Researcher: The target is an Hpt domain-containing protein from Succinimonas: MIIDMSILRAMVRDVGIEMFPGIRDVYVQEATETIERIQKALSSGDYQTLARDIHTQKSVLGTYGAAAALEQALSLDRKCKAGVAIGEMEAEIRQFIGTLLETRDAVSGLTAEDLKEF

The starting binder is a nanobody: QVQLVESGGGLVQAGGSLRLSCAASGRTSSISGMGWFRQAQGKEREFVATIFFVNGNTYYTNSVKGRFTISRDDATNTVYLQMNSLKPEDTAIYYCAAFRLRYDSDSYQFTAYYYWGQGTQVTVSS

Here is the predicted structure of the unmutated complex.
């Protein structure tokens, strides 16, 4: 499940459905920048920045109902806290990057009409 | 702690144009964007247009697309609504709004907090 639509519908109920296109577009922009930061940090060995970015993604992904990406972020964050070296998690991080890209593309395709079913 | 001052309303013939202004003052650093809502007599307040400050993107209700343009002067936190090709059904009190989006990491929720102006009357005669 890339997107849990029930979570998005709850968000627009709180903030107003007319706000969704703007909030969606801000998320898409921020996700693109975050993915680029994570890719750069991984390739340059900046593991402190990488761990911080993974940790902060949990709340953002939870807010947008990004269930698959959230599960991966939670797993990676737990391993970081348990002392697993980030460099040993490179394959899992690359999978996470792929899931983030898929999530961004899915959110980018949503309209306020897709959320009106209540 | 945000004050909104609206101006530019008035009476105009159908097909005419008006430009509304809204200046925000006070604690403006936390404002995520500004917009316009309108309320016709006997109707609920409805969304007209917004501009988000982080990316400059603009959004409009369908009935005004192509006729209305929202814009911003970044230096002054002033937004404008250029209203062209006005119709009698555009007659309403137009309210400026400023909104702050708060993200709560504990509840995983965005919430919007709105500040409202006093409104300016726009009347479009046939």
């Amino acid at each position: 499940m890339i997107i849990d639509m029930s979570i998005l519908r709850a968000m627009v109920r709180d903030v107003g459905i007319e706000m969704f296109p703007g909030i969606r577009d801000v998320y898409v922009q921020e996700a693109t920048e975050t993915i680029e930061r994570i890719q750069k940090a991984l390739s340059s060995g900046d593991y402190q920045t990488l761990a911080r970015d993974i940790h902060t993604q949990k709340s953002v992904l939870g807010t947008y109902g990004a269930a698959a990406a959230l599960e991966q972020a939670l797993s990676l964050d737990r391993k970081c806290k348990a002392g697993v070296a980030i460099g040993e998690m490179e394959a899992e991080i690359r999978q996470f990057i792929g899931t983030l890209l898929e999530t961004r593309d899915a959110v980018s395709g949503l309209t306020a009409e897709d959320l009106k079913e209540f | 702690q945000v004050q909104l001052v609206e101006s530019g309303g008035g009476l105009v013939q159908a097909g005419g144009s008006l430009r509304l202004s809204c200046a925000a003052s006070g604690r403006t650093s936390s404002i995520s964007g500004m917009g316009w809502f309108r309320q016709a007599q006997g109707k609920e307040r409805e969304f007209v247009a917004t501009i988000f400050f982080v990316n400059g993107n603009t959004y409009y209700t369908n009935s005004v697309k192509g006729r209305f343009t929202i814009s911003r002067d970044d230096a002054t936190n002033t937004v404008y609504l250029q209203m062209n090709s006005l119709k009698p059904e555009d007659t309403a009190i137009y309210y400026c709004a400023a909104f702050r989006l708060r993200y709560d990491s504990d509840s995983y929720q965005f919430t919007a907090y709105y500040y409202w102006g006093q409104g300016t009357q726009v009347t479009v005669s046939s």

Where do they meet?

Modeller: On a helical surface of the target. Numbering sequentially along each chain, the binder's CDR2 lies against target residues from Met19 to Val26, while CDR3 reaches Met11, Val15, Met19, Ile23, Ser59, Thr63 and Tyr64. All structures and outcomes here are computed, not measured.

Researcher: For binding, is Tyr59Lys in CDR2 an upgrade or a downgrade?

Modeller: A large predicted downgrade. The binder's Tyr59 rests on target Pro21 and Gly22 and hydrogen-bonds to Asp25. With lysine, no reliable pose emerges. A flexible, charged chain probably cannot replace the flat ring, even beside an acid.

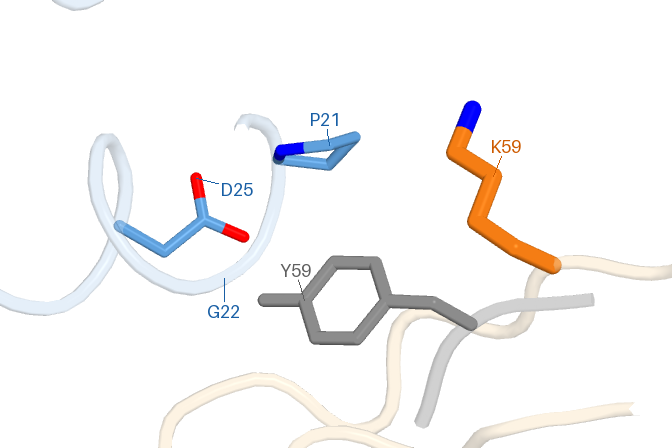
Tyr59Lys near target Pro21, Gly22 and Asp25, with the old side chain gray, the new one orange and target residues blue. The close-ups each come from a single predicted structure, whose polar contacts are dashed; the text counts only contacts that most of the models share.

Researcher: How does Asn55Ser, also in CDR2, alter the interaction?

Modeller: The predicted interaction is diminished. Asparagine only grazes the target, whereas serine hydrogen-bonds to its Asp25. But the pose shifts: binder Val54 leaves target Val26, and binder Tyr59 leaves Pro21 and Gly22. That lost packing may outweigh the new bonding.

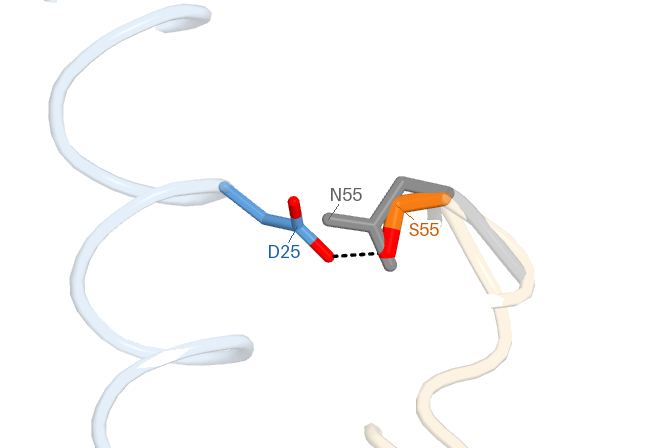
Asn55Ser beside target Asp25, with the old binder overlaid on the new pose.

Researcher: What are Tyr59Thr and, in CDR3, Tyr103Phe likely to do together?

Modeller: Likely diminish binding greatly. The pose shifts, and threonine merely brushes target Glu18 and Pro21, losing the Asp25 bond. Binder Tyr103 hydrogen-bonds to target Thr63 and the Ser59 backbone; phenylalanine lacks that hydroxyl and makes no stable contact. Either substitution could be responsible.

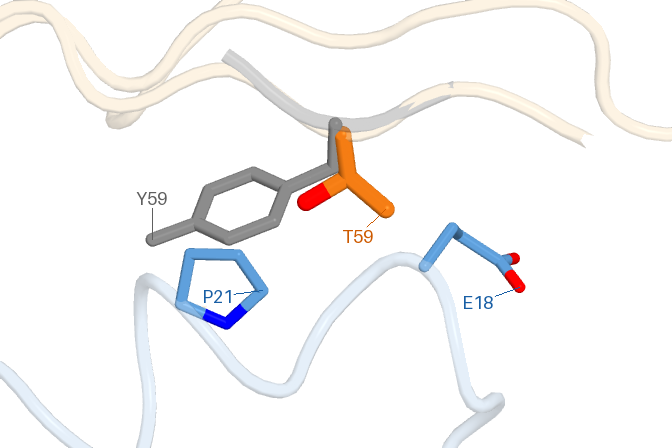
Tyr59Thr near target Glu18 and Pro21, with the old binder overlaid on the new pose.

Researcher: Relative to the running best, is the CDR3 mutant with Gln109Arg and Phe110Leu tighter or looser?

Modeller: Predicted tighter, so both carry forward. Glutamine hardly meets the target, while arginine forms a salt bridge with its Asp14. Leucine keeps phenylalanine's contacts with target Met11 and Ile23, gives up Thr63 and Tyr64, and adds Val15. Charge pairing and hydrophobic fit are both plausible causes, and this mutant cannot separate them.

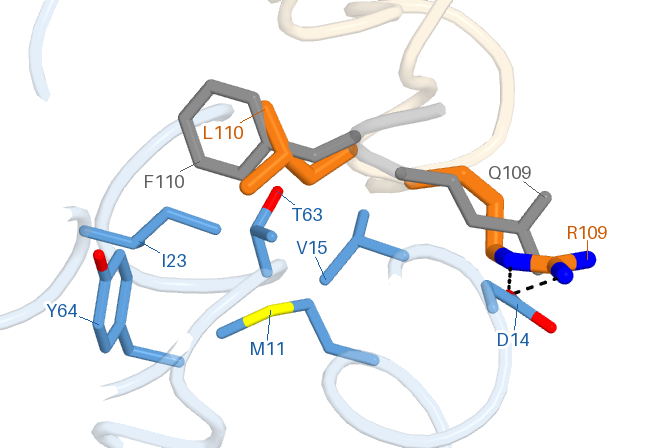
Gln109Arg and Phe110Leu with target Met11, Asp14, Val15, Ile23, Thr63 and Tyr64.

Researcher: Is Tyr59Phe an upgrade or a downgrade?

Modeller: A steep downgrade in the predictions. The ring still lies on target Pro21 and Gly22, but the hydrogen bond to Asp25 disappears, and binder Leu101 loses target Ile23. Since only the hydroxyl is removed, that bond probably helps hold the binder in place.

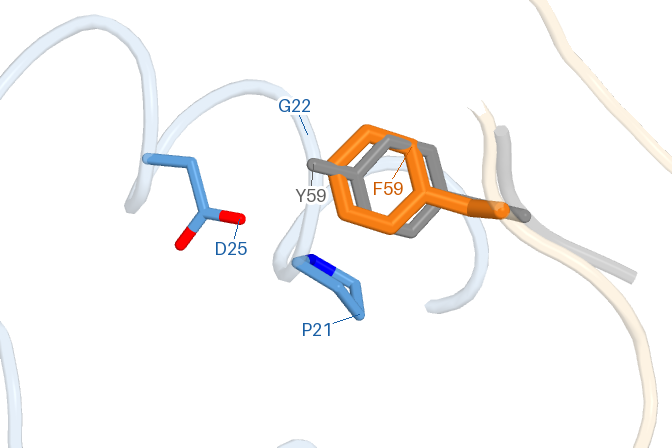
Tyr59Phe with target Pro21, Gly22 and Asp25.

Researcher: How does Tyr103Thr change the interaction?

Modeller: It is predicted to enhance it, and joins the running best. The tyrosine by now packs against target Val60, Thr63 and Tyr64, while threonine only skims Thr63. Binder Tyr108 also loses target Leu70. The contacts don't explain the gain, though the ring is evidently dispensable here.

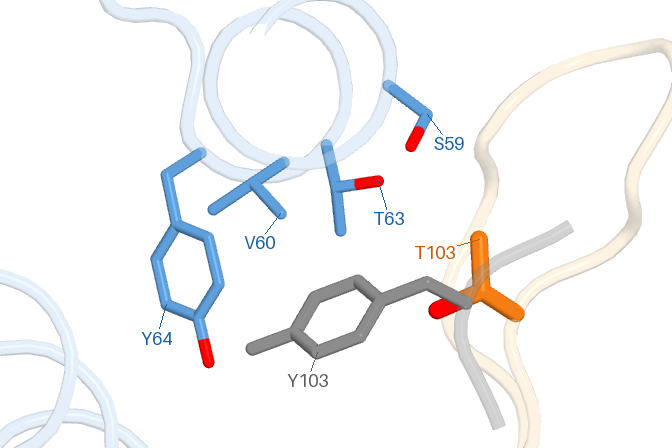
Tyr103Thr with target Ser59, Val60, Thr63 and Tyr64.

Researcher: What's Thr50Met in CDR2 likely to do to binding?

Modeller: Likely very little, so threonine stays. Threonine touches target Met19, and the longer methionine reaches Glu18 as well. Binder Phe52 and Leu101 also gain packing, without a clear predicted benefit.

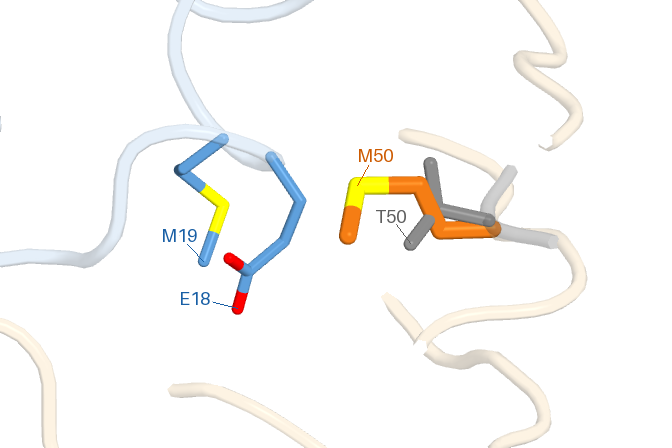
Thr50Met beside target Glu18 and Met19.

Researcher: Does Asn55Gln make a tighter or looser binder than the running best?

Modeller: Much looser, as modelled. Where asparagine scarcely reaches target Val26 and Gln29, the longer glutamine packs on both and hydrogen-bonds to Gln29. Yet binder Val54 loses Val26, as it does with serine. That neighbouring hydrophobic contact may matter more than an added polar one.

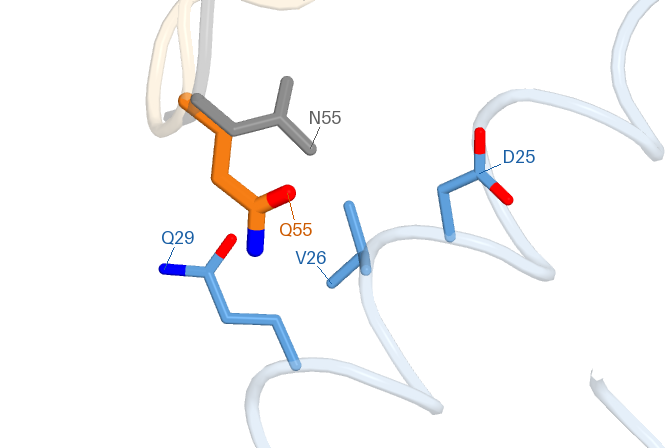
Asn55Gln with target Asp25, Val26 and Gln29.

Researcher: Is Phe52Leu in CDR2 a step up or down?

Modeller: A big predicted step down. Phenylalanine covers target Met19, Gly22 and Ile23; leucine keeps only Gly22. Binder Val54 and Leu101 also lose target Val26 and Ile23, respectively. Glycine leaves room on a helix surface, and a broad ring probably fills it while supporting its neighbours.

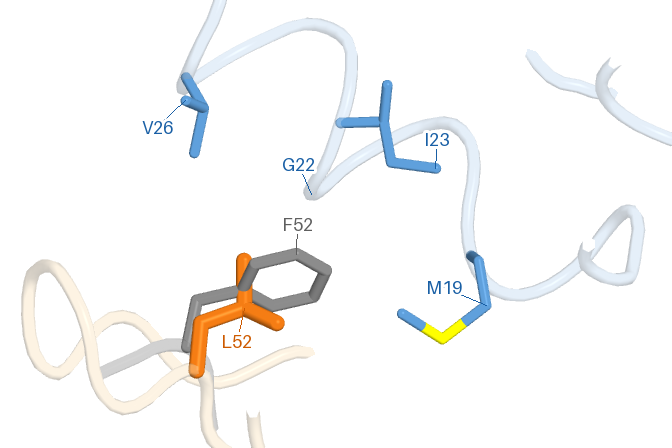
Phe52Leu with target Met19, Gly22, Ile23 and Val26.

Researcher: How do Tyr108Asp and Tyr114Glu, both in CDR3, affect the interaction?

Modeller: The predicted interaction is sharply diminished, with no dependable pose. Binder Tyr108 packs on target Ser59 and Gly62 and makes a backbone hydrogen bond to Thr63; binder Tyr114 bonds to the target's Val15 backbone. Losing rings may hurt, as may adding negative charge near target Asp14 and Glu18, but neither substitution is isolated.

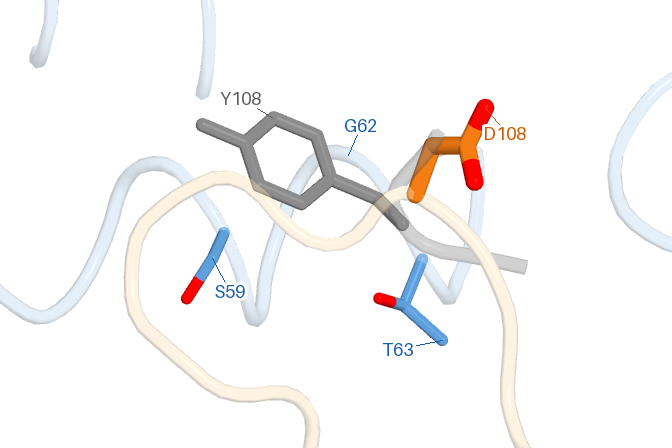
Tyr108Asp with target Ser59, Gly62 and Thr63.

Researcher: What is Asn55Arg with Tyr59Leu likely to do?

Modeller: Likely diminish binding. Arginine turns a marginal contact into a salt bridge with target Asp25, while leucine loses Gly22 and Asp25 and sits on Glu18 and Pro21. In the shifted pose, binder Phe52 and Leu101 leave target Ile23, and binder Val54 leaves Val26. The pair seems to trade away too much hydrophobic packing.

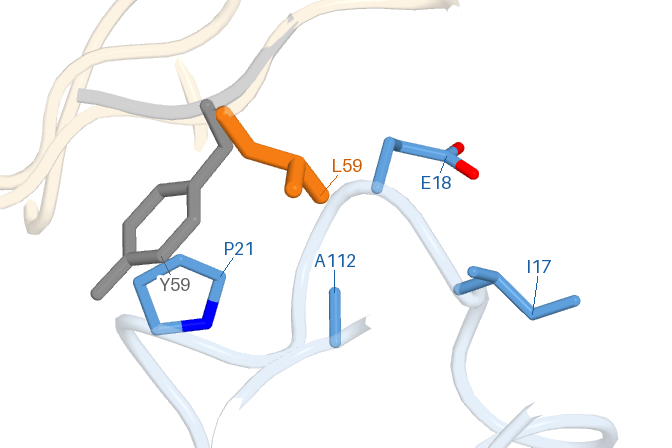
Tyr59Leu near target Ile17, Glu18, Pro21 and Ala112, with the old binder overlaid on the new pose.

Researcher: Is the CDR3 mutant Thr111Ser tighter or looser than the running best?

Modeller: Neither; predicted affinity is about the same, and threonine stays. Both side chains just graze target Val15, so the missing methyl group probably contributes little.

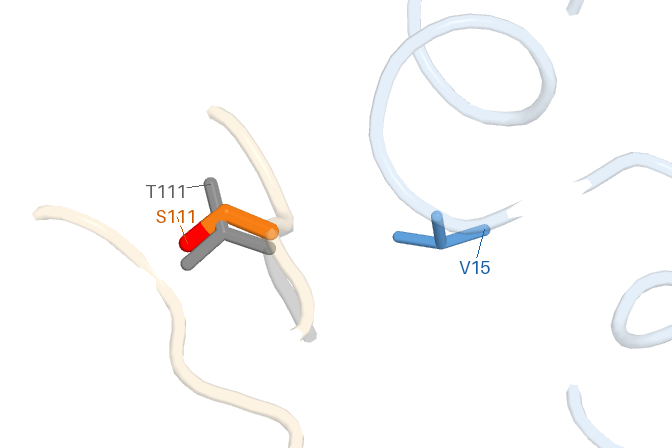
Thr111Ser beside target Val15.

Researcher: Is Phe52Leu combined with Thr111Val an upgrade or a downgrade?

Modeller: A large predicted downgrade. No convincing pose remains to show what replaces the ring's packing on target Met19, Gly22 and Ile23, or threonine's light touch on Val15. Phe52Leu fares badly alone, so it could account for this; valine's own effect is unknown.

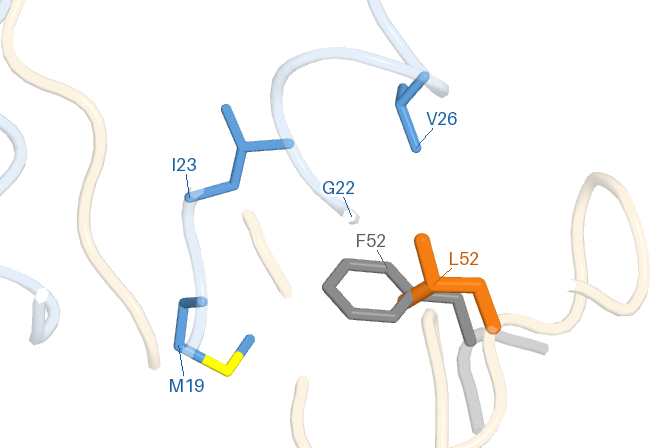
The Phe52Leu substitution of this double mutant, with target Met19, Gly22, Ile23 and Val26.

Researcher: How does Leu110Trp alter the interaction?

Modeller: The modelled interaction is enhanced, making this the running best. Tryptophan keeps leucine's contacts with target Met11, Val15 and Ile23, adds Thr63 and Tyr64, and hydrogen-bonds to the Thr63 backbone. Binder Tyr108 loses its own bond to Thr63, but binder Phe37, Leu101 and Thr103 gain packing. The large indole probably spans this hydrophobic patch while its NH supplies a hydrogen-bond donor.

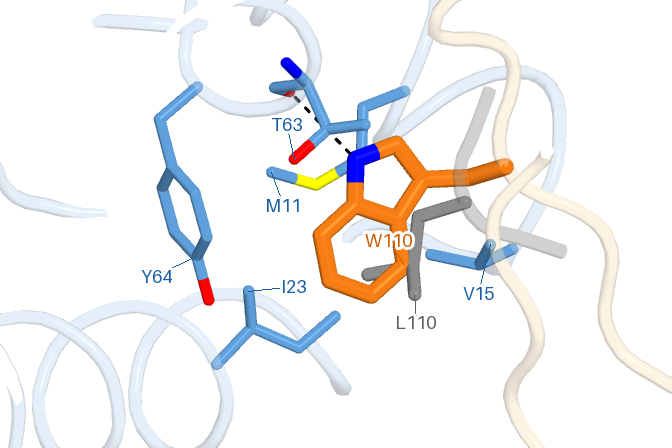
Leu110Trp with target Met11, Val15, Ile23, Thr63 and Tyr64.

Researcher: What's Trp110Tyr likely to do to binding?

Modeller: Likely diminish it greatly. Tyrosine retains target Met11, Ile23 and Thr63 but loses Val15, Tyr64 and the backbone bond. Binder Tyr108 also comes off target Thr63 and Leu70. Since the smaller leucine is tolerated, size alone is an unlikely cause; tyrosine may miss useful Val15 packing or place its hydroxyl poorly.

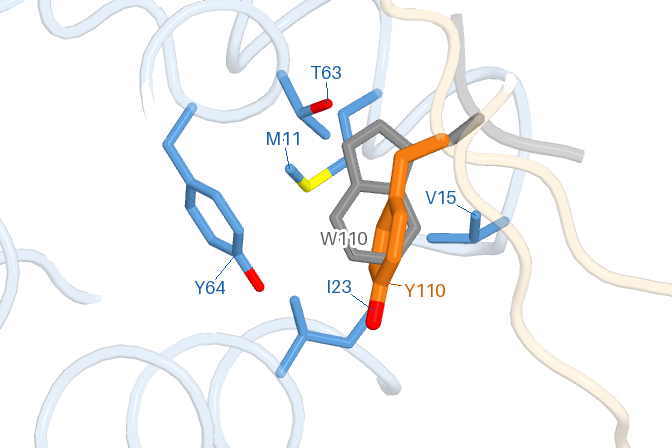
Trp110Tyr with target Met11, Val15, Ile23, Thr63 and Tyr64.

Researcher: Which design is best overall?

Modeller: The one carrying Tyr103Thr, Gln109Arg and tryptophan in place of the original Phe110. It is predicted to bind far better than the start, with a confidently modelled interface: QVQLVESGGGLVQAGGSLRLSCAASGRTSSISGMGWFRQAQGKEREFVATIFFVNGNTYYTNSVKGRFTISRDDATNTVYLQMNSLKPEDTAIYYCAAFRLRTDSDSYRWTAYYYWGQGTQVTVSS

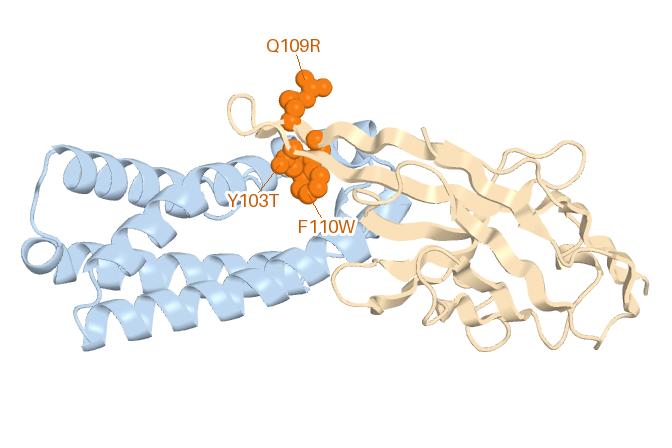
The final complex, with the target pale blue, the binder pale orange and side chains that differ from the start as orange spheres.

Researcher: What does this target want from a binder?

Modeller: The predictions favor aromatic side chains at three binder positions: Phe52 over target Met19, Gly22 and Ile23; Tyr59 on Pro21 and Gly22, with its hydroxyl bonded to Asp25; and Trp110 across Met11, Val15, Ile23, Thr63 and Tyr64. They also favor threonine over tyrosine at binder position 103. Arg109 pairs with target Asp14, although its benefit is never isolated.

They favor keeping binder Asn55, since every mutant replacing it costs Val54 its contact with target Val26. Methionine at binder position 50 and serine at 111 make little difference. They disfavor replacing the binder's Phe52 with leucine, removing Tyr59's hydroxyl, putting tyrosine at 110, and introducing acids at 108 and 114 together. Above all, they suggest avoiding new polar contacts that come at the expense of existing hydrophobic packing.